Student: The target is a 4-oxalocrotonate tautomerase-like domain-containing protein from Gammaproteobacteria.

Target sequence: MPVIRITLTGEQPTPSQYRDLQQETTRLMAEVMAKRPAVTVVLVQSLPAMAWSIGGSVLDGLQRGAQVEIMVTAGTNSAQEKAAMIDATYKMLDDSLGPLPEASYVVIHEIAADAWGYGGVTQQARQGLSAAL

Starting nanobody, numbered sequentially: QVQLVESGGGSVQAGGSLRLSCAASGSNFIISTMGWYRQAPGKQRELVAAIARRLYPVYADFVKGRFTISRDNAKNTVYLQMNSLKPEDTAVYYCKARAYSDEPYEGIDDYWGQGTQVTVSS

Backbone model:
Amino acid sequence: MPVIRITLTGEQPTPSQYRDLQQETTRLMAEVMAKRPAVTVVLVQSLPAMAWSIGGSVLDGLQRGAQVEIMVTAGTNSAQEKAAMIDATYKMLDDSLGPLPEASYVVIHEIAADAWGYGGVTQQARQGLSAAL
Amino acid sequence: QVQLVESGGGSVQAGGSLRLSCAASGSNFIISTMGWYRQAPGKQRELVAAIARRLYPVYADFVKGRFTISRDNAKNTVYLQMNSLKPEDTAVYYCKARAYSDEPYEGIDDYWGQGTQVTVSS
């Protein structure tokens, strides 16, 4: 159910870096957030270096900026799981991209179950089906 | 905690080569990014090169293909091959490692070596 958007700046990722980010993010969502890989969507996009600043200064070409937004259904993850995911995601990004600034954000958006879904079905409707079982 | 030991510094004539090594030791740590920084007298410390755990390198512009960074993950060791050395490369070179433990919620910590002197004579 999760949708993850990874936004990068700096040098264009290689095909191997794309694969590493996509596979590792999917694995972490399963292991840390208990989300099904089959419906985990990972989007990777890049910004020009000029479009990214920390403390009002554009990153130099030596550091790669990274930011991750994670969308999940509200009430399906504990505070401990979310903290573990933020920690693990930052480590995974550093492992895959090289040195990151400390100001590299992982944001977890908790979405009301009736406000999103996949396959044309809301998460609220899917929760109702599970509860009926 | 992680400990870093640099080696391979010294004096060389302009146009010469040196190879720096930095070995990380410690228990219960994963070394994420390793790299080299340098500091000349009266200047700020600056990144020379870094290499991610997945072996993706980054180089400063002044390197211009003269230096090559590499890494042996089995030995937790990073190398900097420095070719075509110039007097302006004279500096103390510091190894830096970013590392994390198995413990959740602790983030990534930075560790620095003591530095090794590189002197390039004209």

Tutor: The structures and effects we discuss come from a prediction model, so real binding may differ.

Student: What do V to A at position 58 and I to V at position 108 do?

Tutor: Together they are expected to hurt. The binder's V58 rests against target L62, and its I108 against target Y90, K91 and D94. The variant has no reliable predicted placement, perhaps because both side chains shrink.

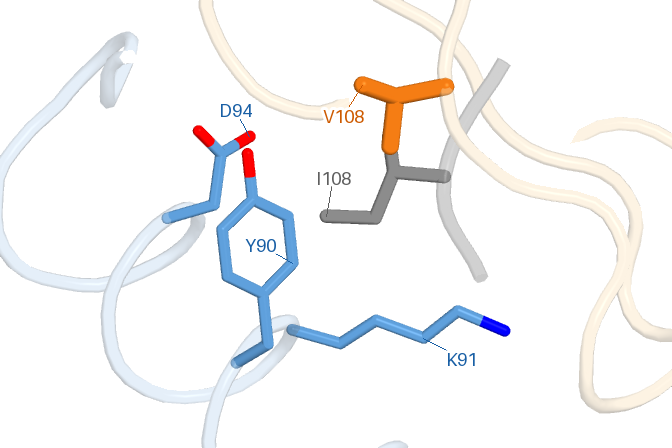
I to V at position 108 beside Y90, K91 and D94, with the old side chain gray, the new one orange and target residues blue. These views use one predicted model apiece and draw its polar contacts as dashes; the text counts only contacts that most of the models share.

Student: How about Y to F at position 100 and I to A at position 108?

Tutor: That pair is expected to hurt badly. Binder Y100 lies against target K91 and D95 and hydrogen bonds to D95. F lacks the hydroxyl, and A removes most of the bulk at 108. Either could explain why the model cannot settle on a complex.

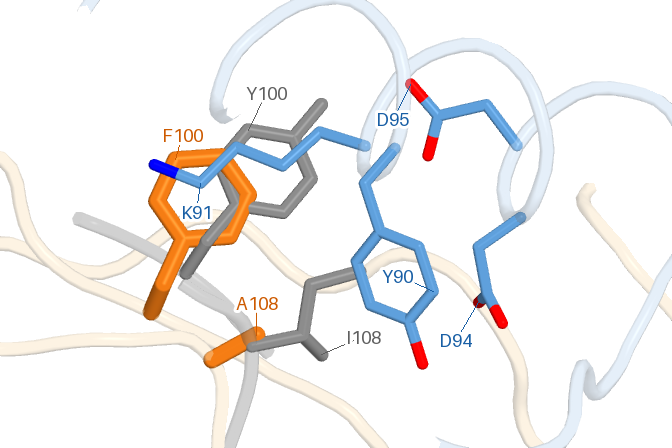
Y to F at position 100 and I to A at position 108, overlaid on the parent pose near target Y90, K91, D94 and D95.

Student: And R to K at position 54, with E to S at position 106?

Tutor: These are expected to help, giving a new parent sequence. In CDR2, K54 keeps the backbone hydrogen bond to target D95, though R's salt bridges to D20 and E24 go. In CDR3, E106 only grazed target D87, whereas S106 hydrogen bonds to K91. That bond, or less negative charge near D87, may outweigh the losses.

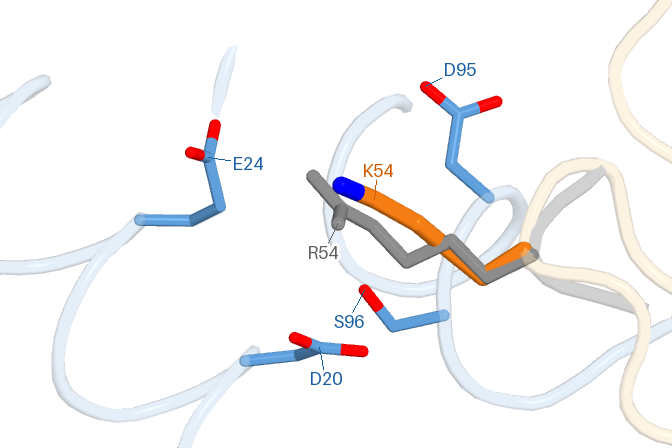
R to K at position 54, with target D20, E24, D95 and S96.

Student: What about R to E at position 53 and I to A at position 108?

Tutor: They are expected to hurt severely, leaving the binding mode uncertain. Binder R53 forms a salt bridge with target D95, which E would probably repel. Position 108 also loses bulk, so the blame cannot be divided.

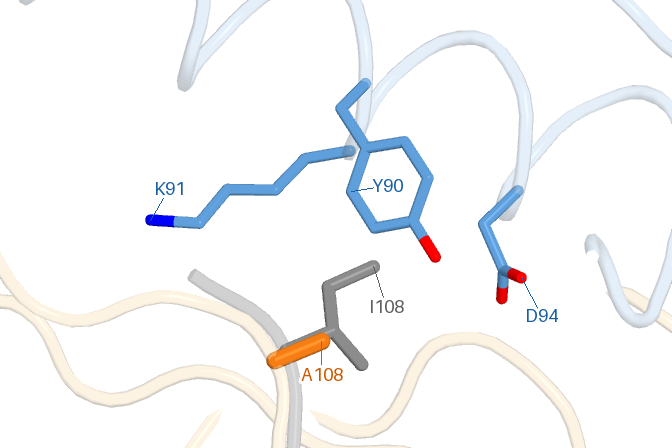
I to A at position 108, overlaid on the parent pose by target Y90, K91 and D94.

Student: Suppose we take K to R at position 54 and Y to E at position 100?

Tutor: That is expected to hurt a lot, and no dependable complex emerges. R54 fitted in the starting design, so I suspect E100, which replaces a ring bonded to target D95 with a like charge.

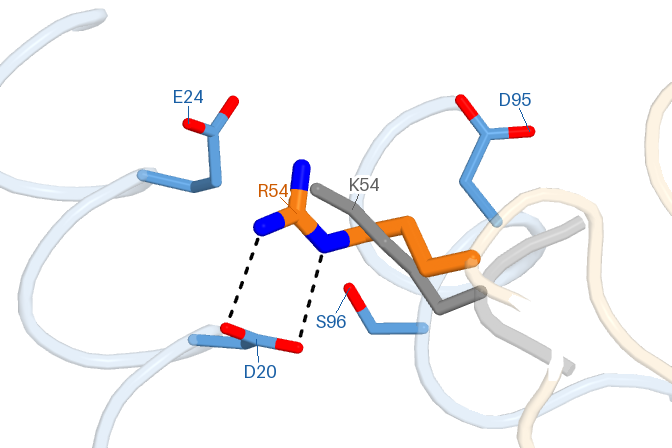
K to R at position 54, with target D20, E24, D95 and S96.

Student: What follows from S to T at position 32 and R to P at position 53?

Tutor: The design is expected to hurt binding greatly, and its placement is unclear. Binder S32, in CDR1, hydrogen bonds to target D94 and D95, where an extra methyl might crowd it. Proline cannot keep R53's salt bridge and may distort the backbone that bonds to D95.

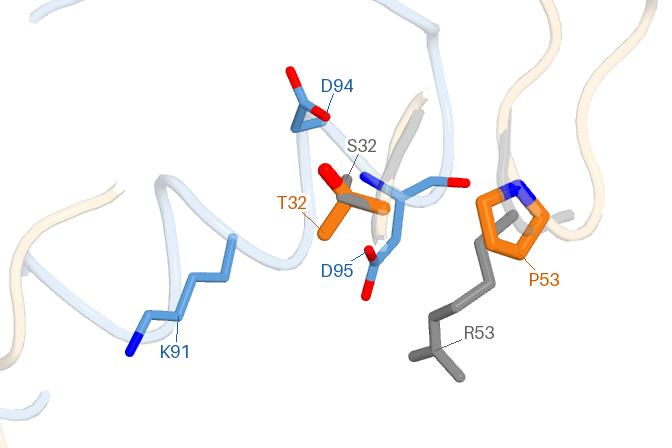
S to T at position 32 and R to P at position 53, overlaid on the parent pose near target K91, D94 and D95.

Student: And A to P at position 52, with Y to E at position 56?

Tutor: Expect these to hurt considerably. Binder A52 skims the target from D94 to G98, while Y56 touches S16 and Q17 and hydrogen bonds to D20. The model finds no convincing arrangement; proline may bend CDR2, and E may repel D20.

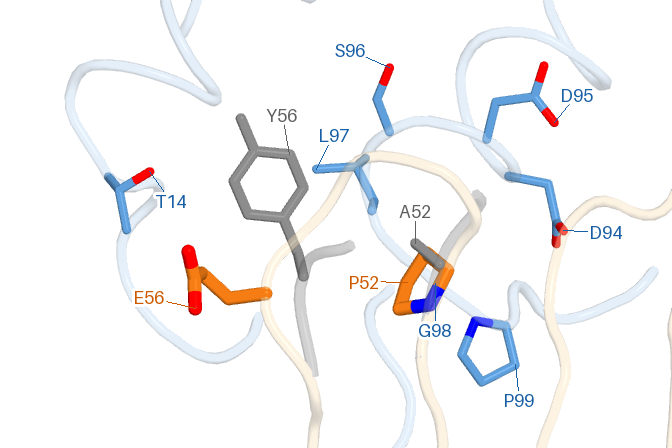
A to P at position 52 and Y to E at position 56, overlaid on the parent pose beside target T14 and D94 through P99.

Student: How do Y to Q at position 100 and E to D at position 103 fare?

Tutor: They are expected to hurt substantially. Binder Q100 still hydrogen bonds to target D95, and D103 adds a backbone bond to K91, which E103 only brushed. But the ring's packing against D95 disappears, as do binder S32's bonds and K54's packing there. Hydrogen bonding alone may not replace the ring.

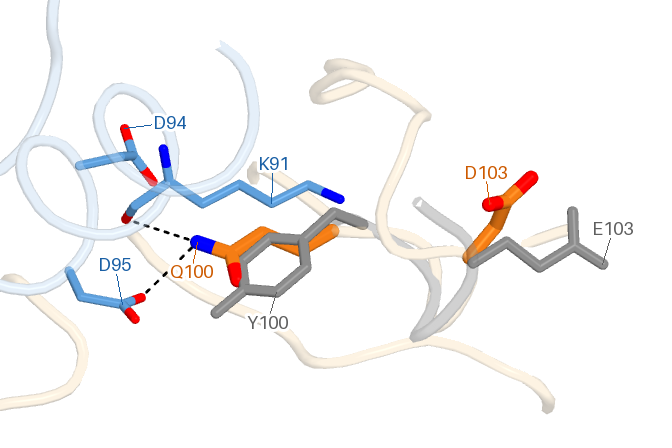
Y to Q at position 100 and E to D at position 103, with target K91, D94 and D95.

Student: What of S to Y at position 32 and P to N at position 104?

Tutor: This pair is expected to hurt sharply, with no trustworthy placement. Tyrosine may be too large for serine's spot by target D94 and D95. Binder P104 hardly meets target D87, but could be shaping CDR3.

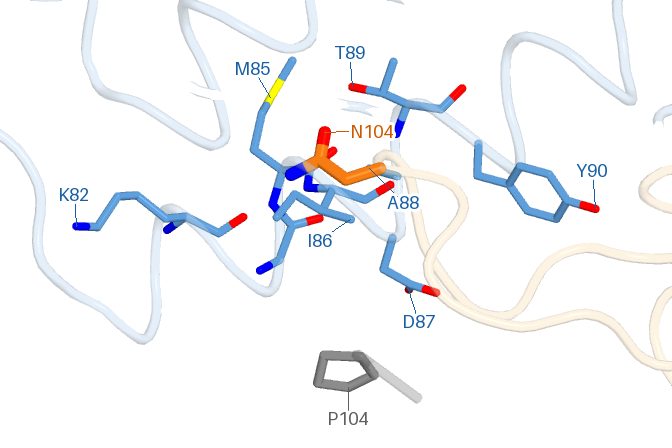
P to N at position 104, overlaid on the parent pose near target K82 and A84 through Y90.

Student: And A to Y at position 52, plus Y to T at position 105?

Tutor: The two are expected to hurt heavily, leaving the complex unresolved. A ring at 52 probably collides with the target around S96 and L97. Threonine also removes the binder ring that lay against target A83 and A84.

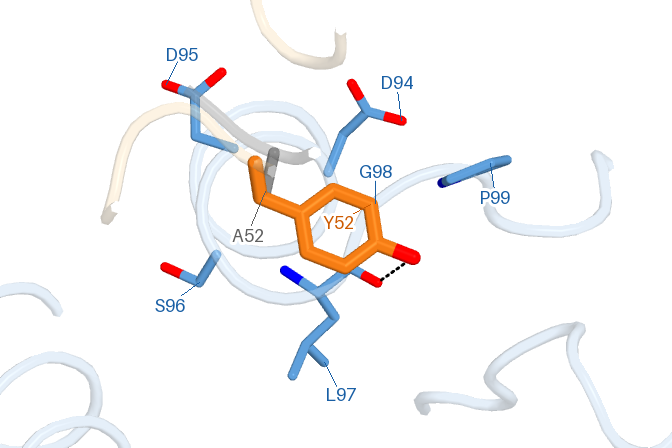
A to Y at position 52, beside target D94 through P99.

Student: What happens with Y to F at position 56 and Y to G at position 105?

Tutor: They are expected to help, and both join the parent sequence. Binder F56 stays against target Q17 but gives up the hydrogen bonds to Q17 and D20. G105 keeps the backbone bond to target D87 while losing Q80, A83 and A84. The contacts don't explain the gain, but the ring at 105 appears dispensable.

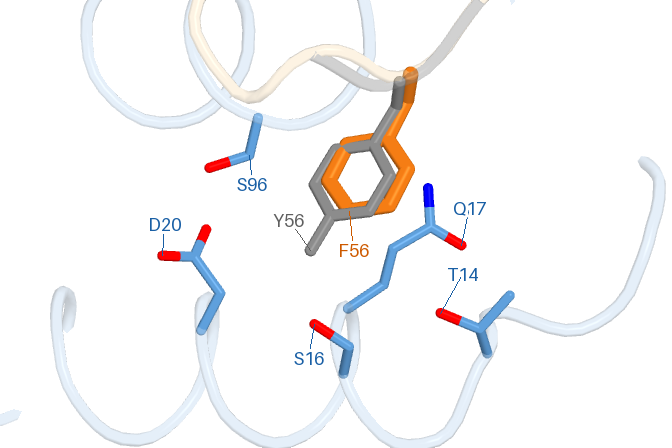
Y to F at position 56, with target T14, S16, Q17, D20 and S96.

Student: How about Y to R at position 59 and R to N at position 98?

Tutor: These are expected to help, so they carry forward. Either residue at 59 scarcely reaches target L62. Binder N98 trades R's salt bridge to target D94 and bonds to Y90 and L100 for a hydrogen bond to D94. Binder T33 and S106 gain backbone bonds to target D94 and D87 respectively, so the shorter side chain may let the loops settle closer.

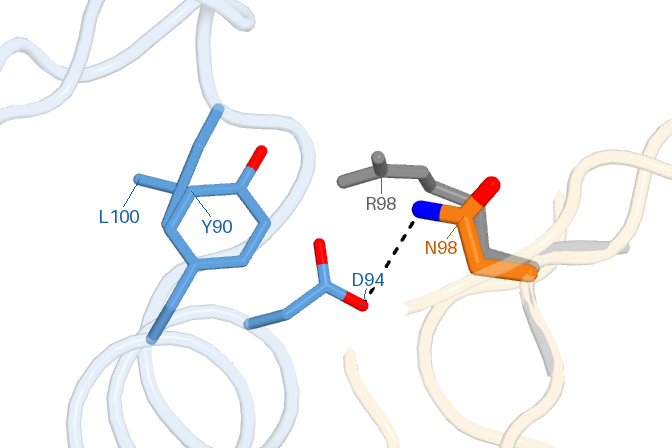
R to N at position 98, with target Y90, D94 and L100.

Student: Then F to I at position 56 and I to F at position 108?

Tutor: That swap is expected to hurt markedly. In the parent sequence, F56 now reaches target E11, Q17 and R64; I56 reaches only Q17. F108 keeps isoleucine's partners, but binder S106 loses its backbone bond to target D87, perhaps displaced by the larger ring.

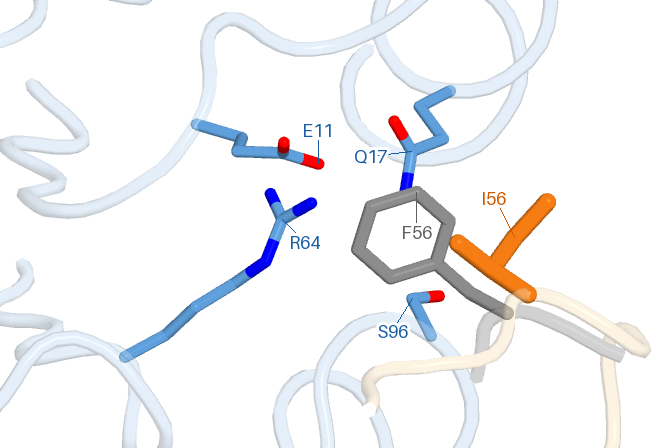
F to I at position 56, with target E11, Q17, R64 and S96.

Student: What about R to Y at position 59 and D to S at position 110?

Tutor: Both enter the parent sequence, because the pair is expected to help. The restored Y59 only grazes target L62, and neither residue at 110 steadily touches the target, so the effect looks indirect. Binder F56 gains target P13 and binder E103 gains a backbone bond to K91, while binder L47 leaves L62.

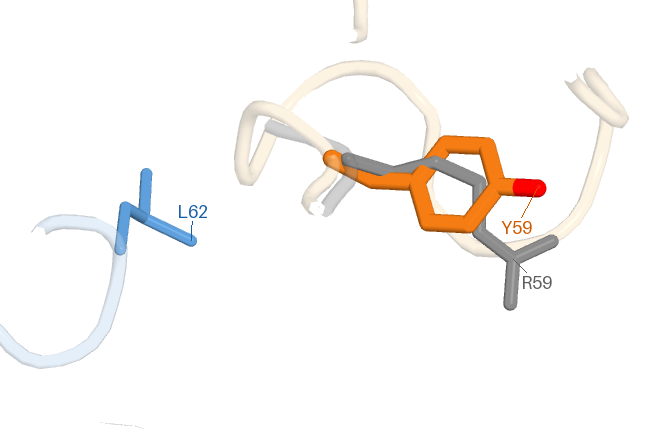
R to Y at position 59, beside target L62.

Student: And Y to D at position 59, with I to V at position 108?

Tutor: These are expected to hurt. Position 59 stays peripheral, while V108 holds target Y90 and K91 but loses D94. Binder A52 and F56 also lose target L97 and E11 respectively, despite small gains elsewhere. Valine may be too short, though the added charge could contribute.

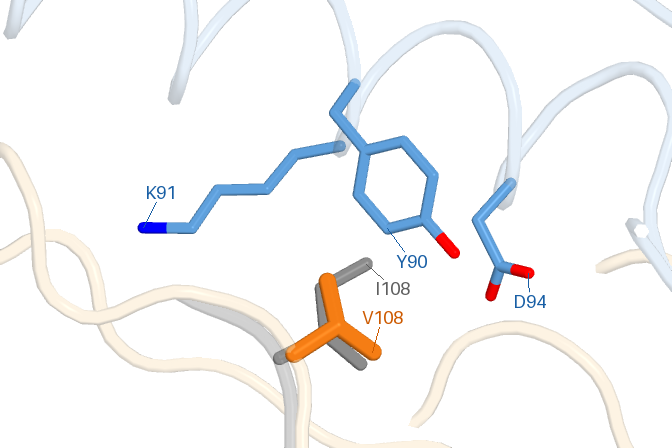
I to V at position 108, with target Y90, K91 and D94.

Student: What do A to R at position 52 and F to L at position 56 give?

Tutor: They are expected to hurt drastically, and no credible complex is predicted. Binder A52 now nestles against target S96 and L97, probably leaving no room for arginine. Leucine may not span F56's site among target E11, P13, Q17, R64 and L97.

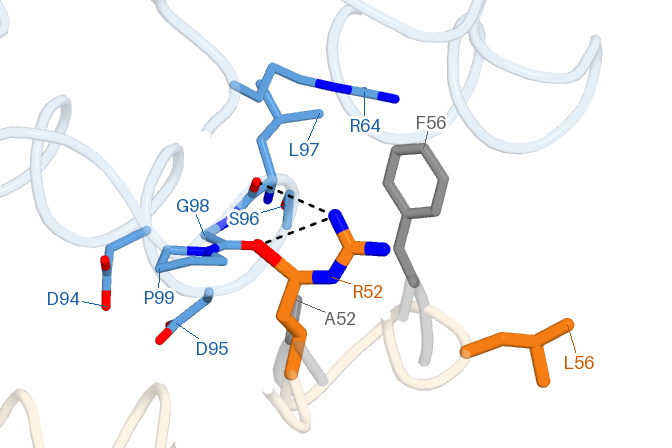
A to R at position 52 and F to L at position 56, near target R64 and D94 through P99.

Student: How about F to Y at position 56 and S to T at position 106?

Tutor: The combination is expected to hurt. Binder Y56 hydrogen bonds to target S16 and D20 but leaves E11, P13, R64 and L97, as though the hydroxyl draws the ring away. T106 keeps the bond to target K91 but not to D87. Binder K54 also loses the salt bridge it had regained with target D20.

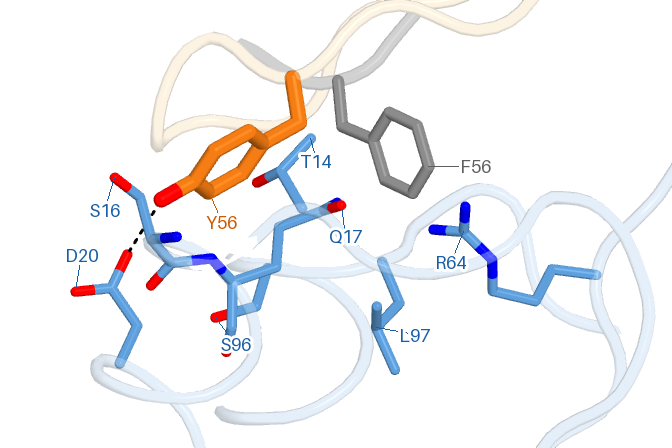
F to Y at position 56, with target T14, S16, Q17, D20, R64, S96 and L97.

Student: Which design comes out best overall?

Tutor: The parent sequence with K54, F56, N98, G105, S106 and S110. Its modelled interface is confident, and it is predicted to be far better than the start.

Final sequence: QVQLVESGGGSVQAGGSLRLSCAASGSNFIISTMGWYRQAPGKQRELVAAIARKLFPVYADFVKGRFTISRDNAKNTVYLQMNSLKPEDTAVYYCKANAYSDEPGSGIDSYWGQGTQVTVSS

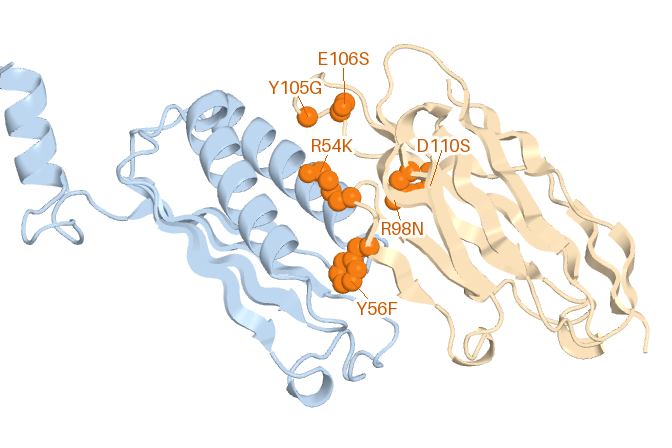
The final complex, with the target pale blue, the binder pale orange and side chains that differ from the start as orange spheres.

Student: So what does this target want from a binder?

Tutor: Mutations came in pairs, so individual preferences are inferences. The predictions favor surrounding the target's D94 and D95 with hydrogen bond donors at binder S32, T33 and N98, a positive R53, and the ring and hydroxyl of Y100. Binder K54 adds a salt bridge to target D20.

They also favor close nonpolar fits: I108 against target Y90 and K91, a small A52 against S96 and L97, V58 against L62 and P99, and F56 among P13, Q17 and R64. Small residues at binder positions 105 to 107 suit backbone bonding to target D87.

They argue against acidic residues at binder positions 53, 56 and 100, bulk at 32 or 52, proline at 52 or 53, resizing I108, and losing the ring at 56 or 100.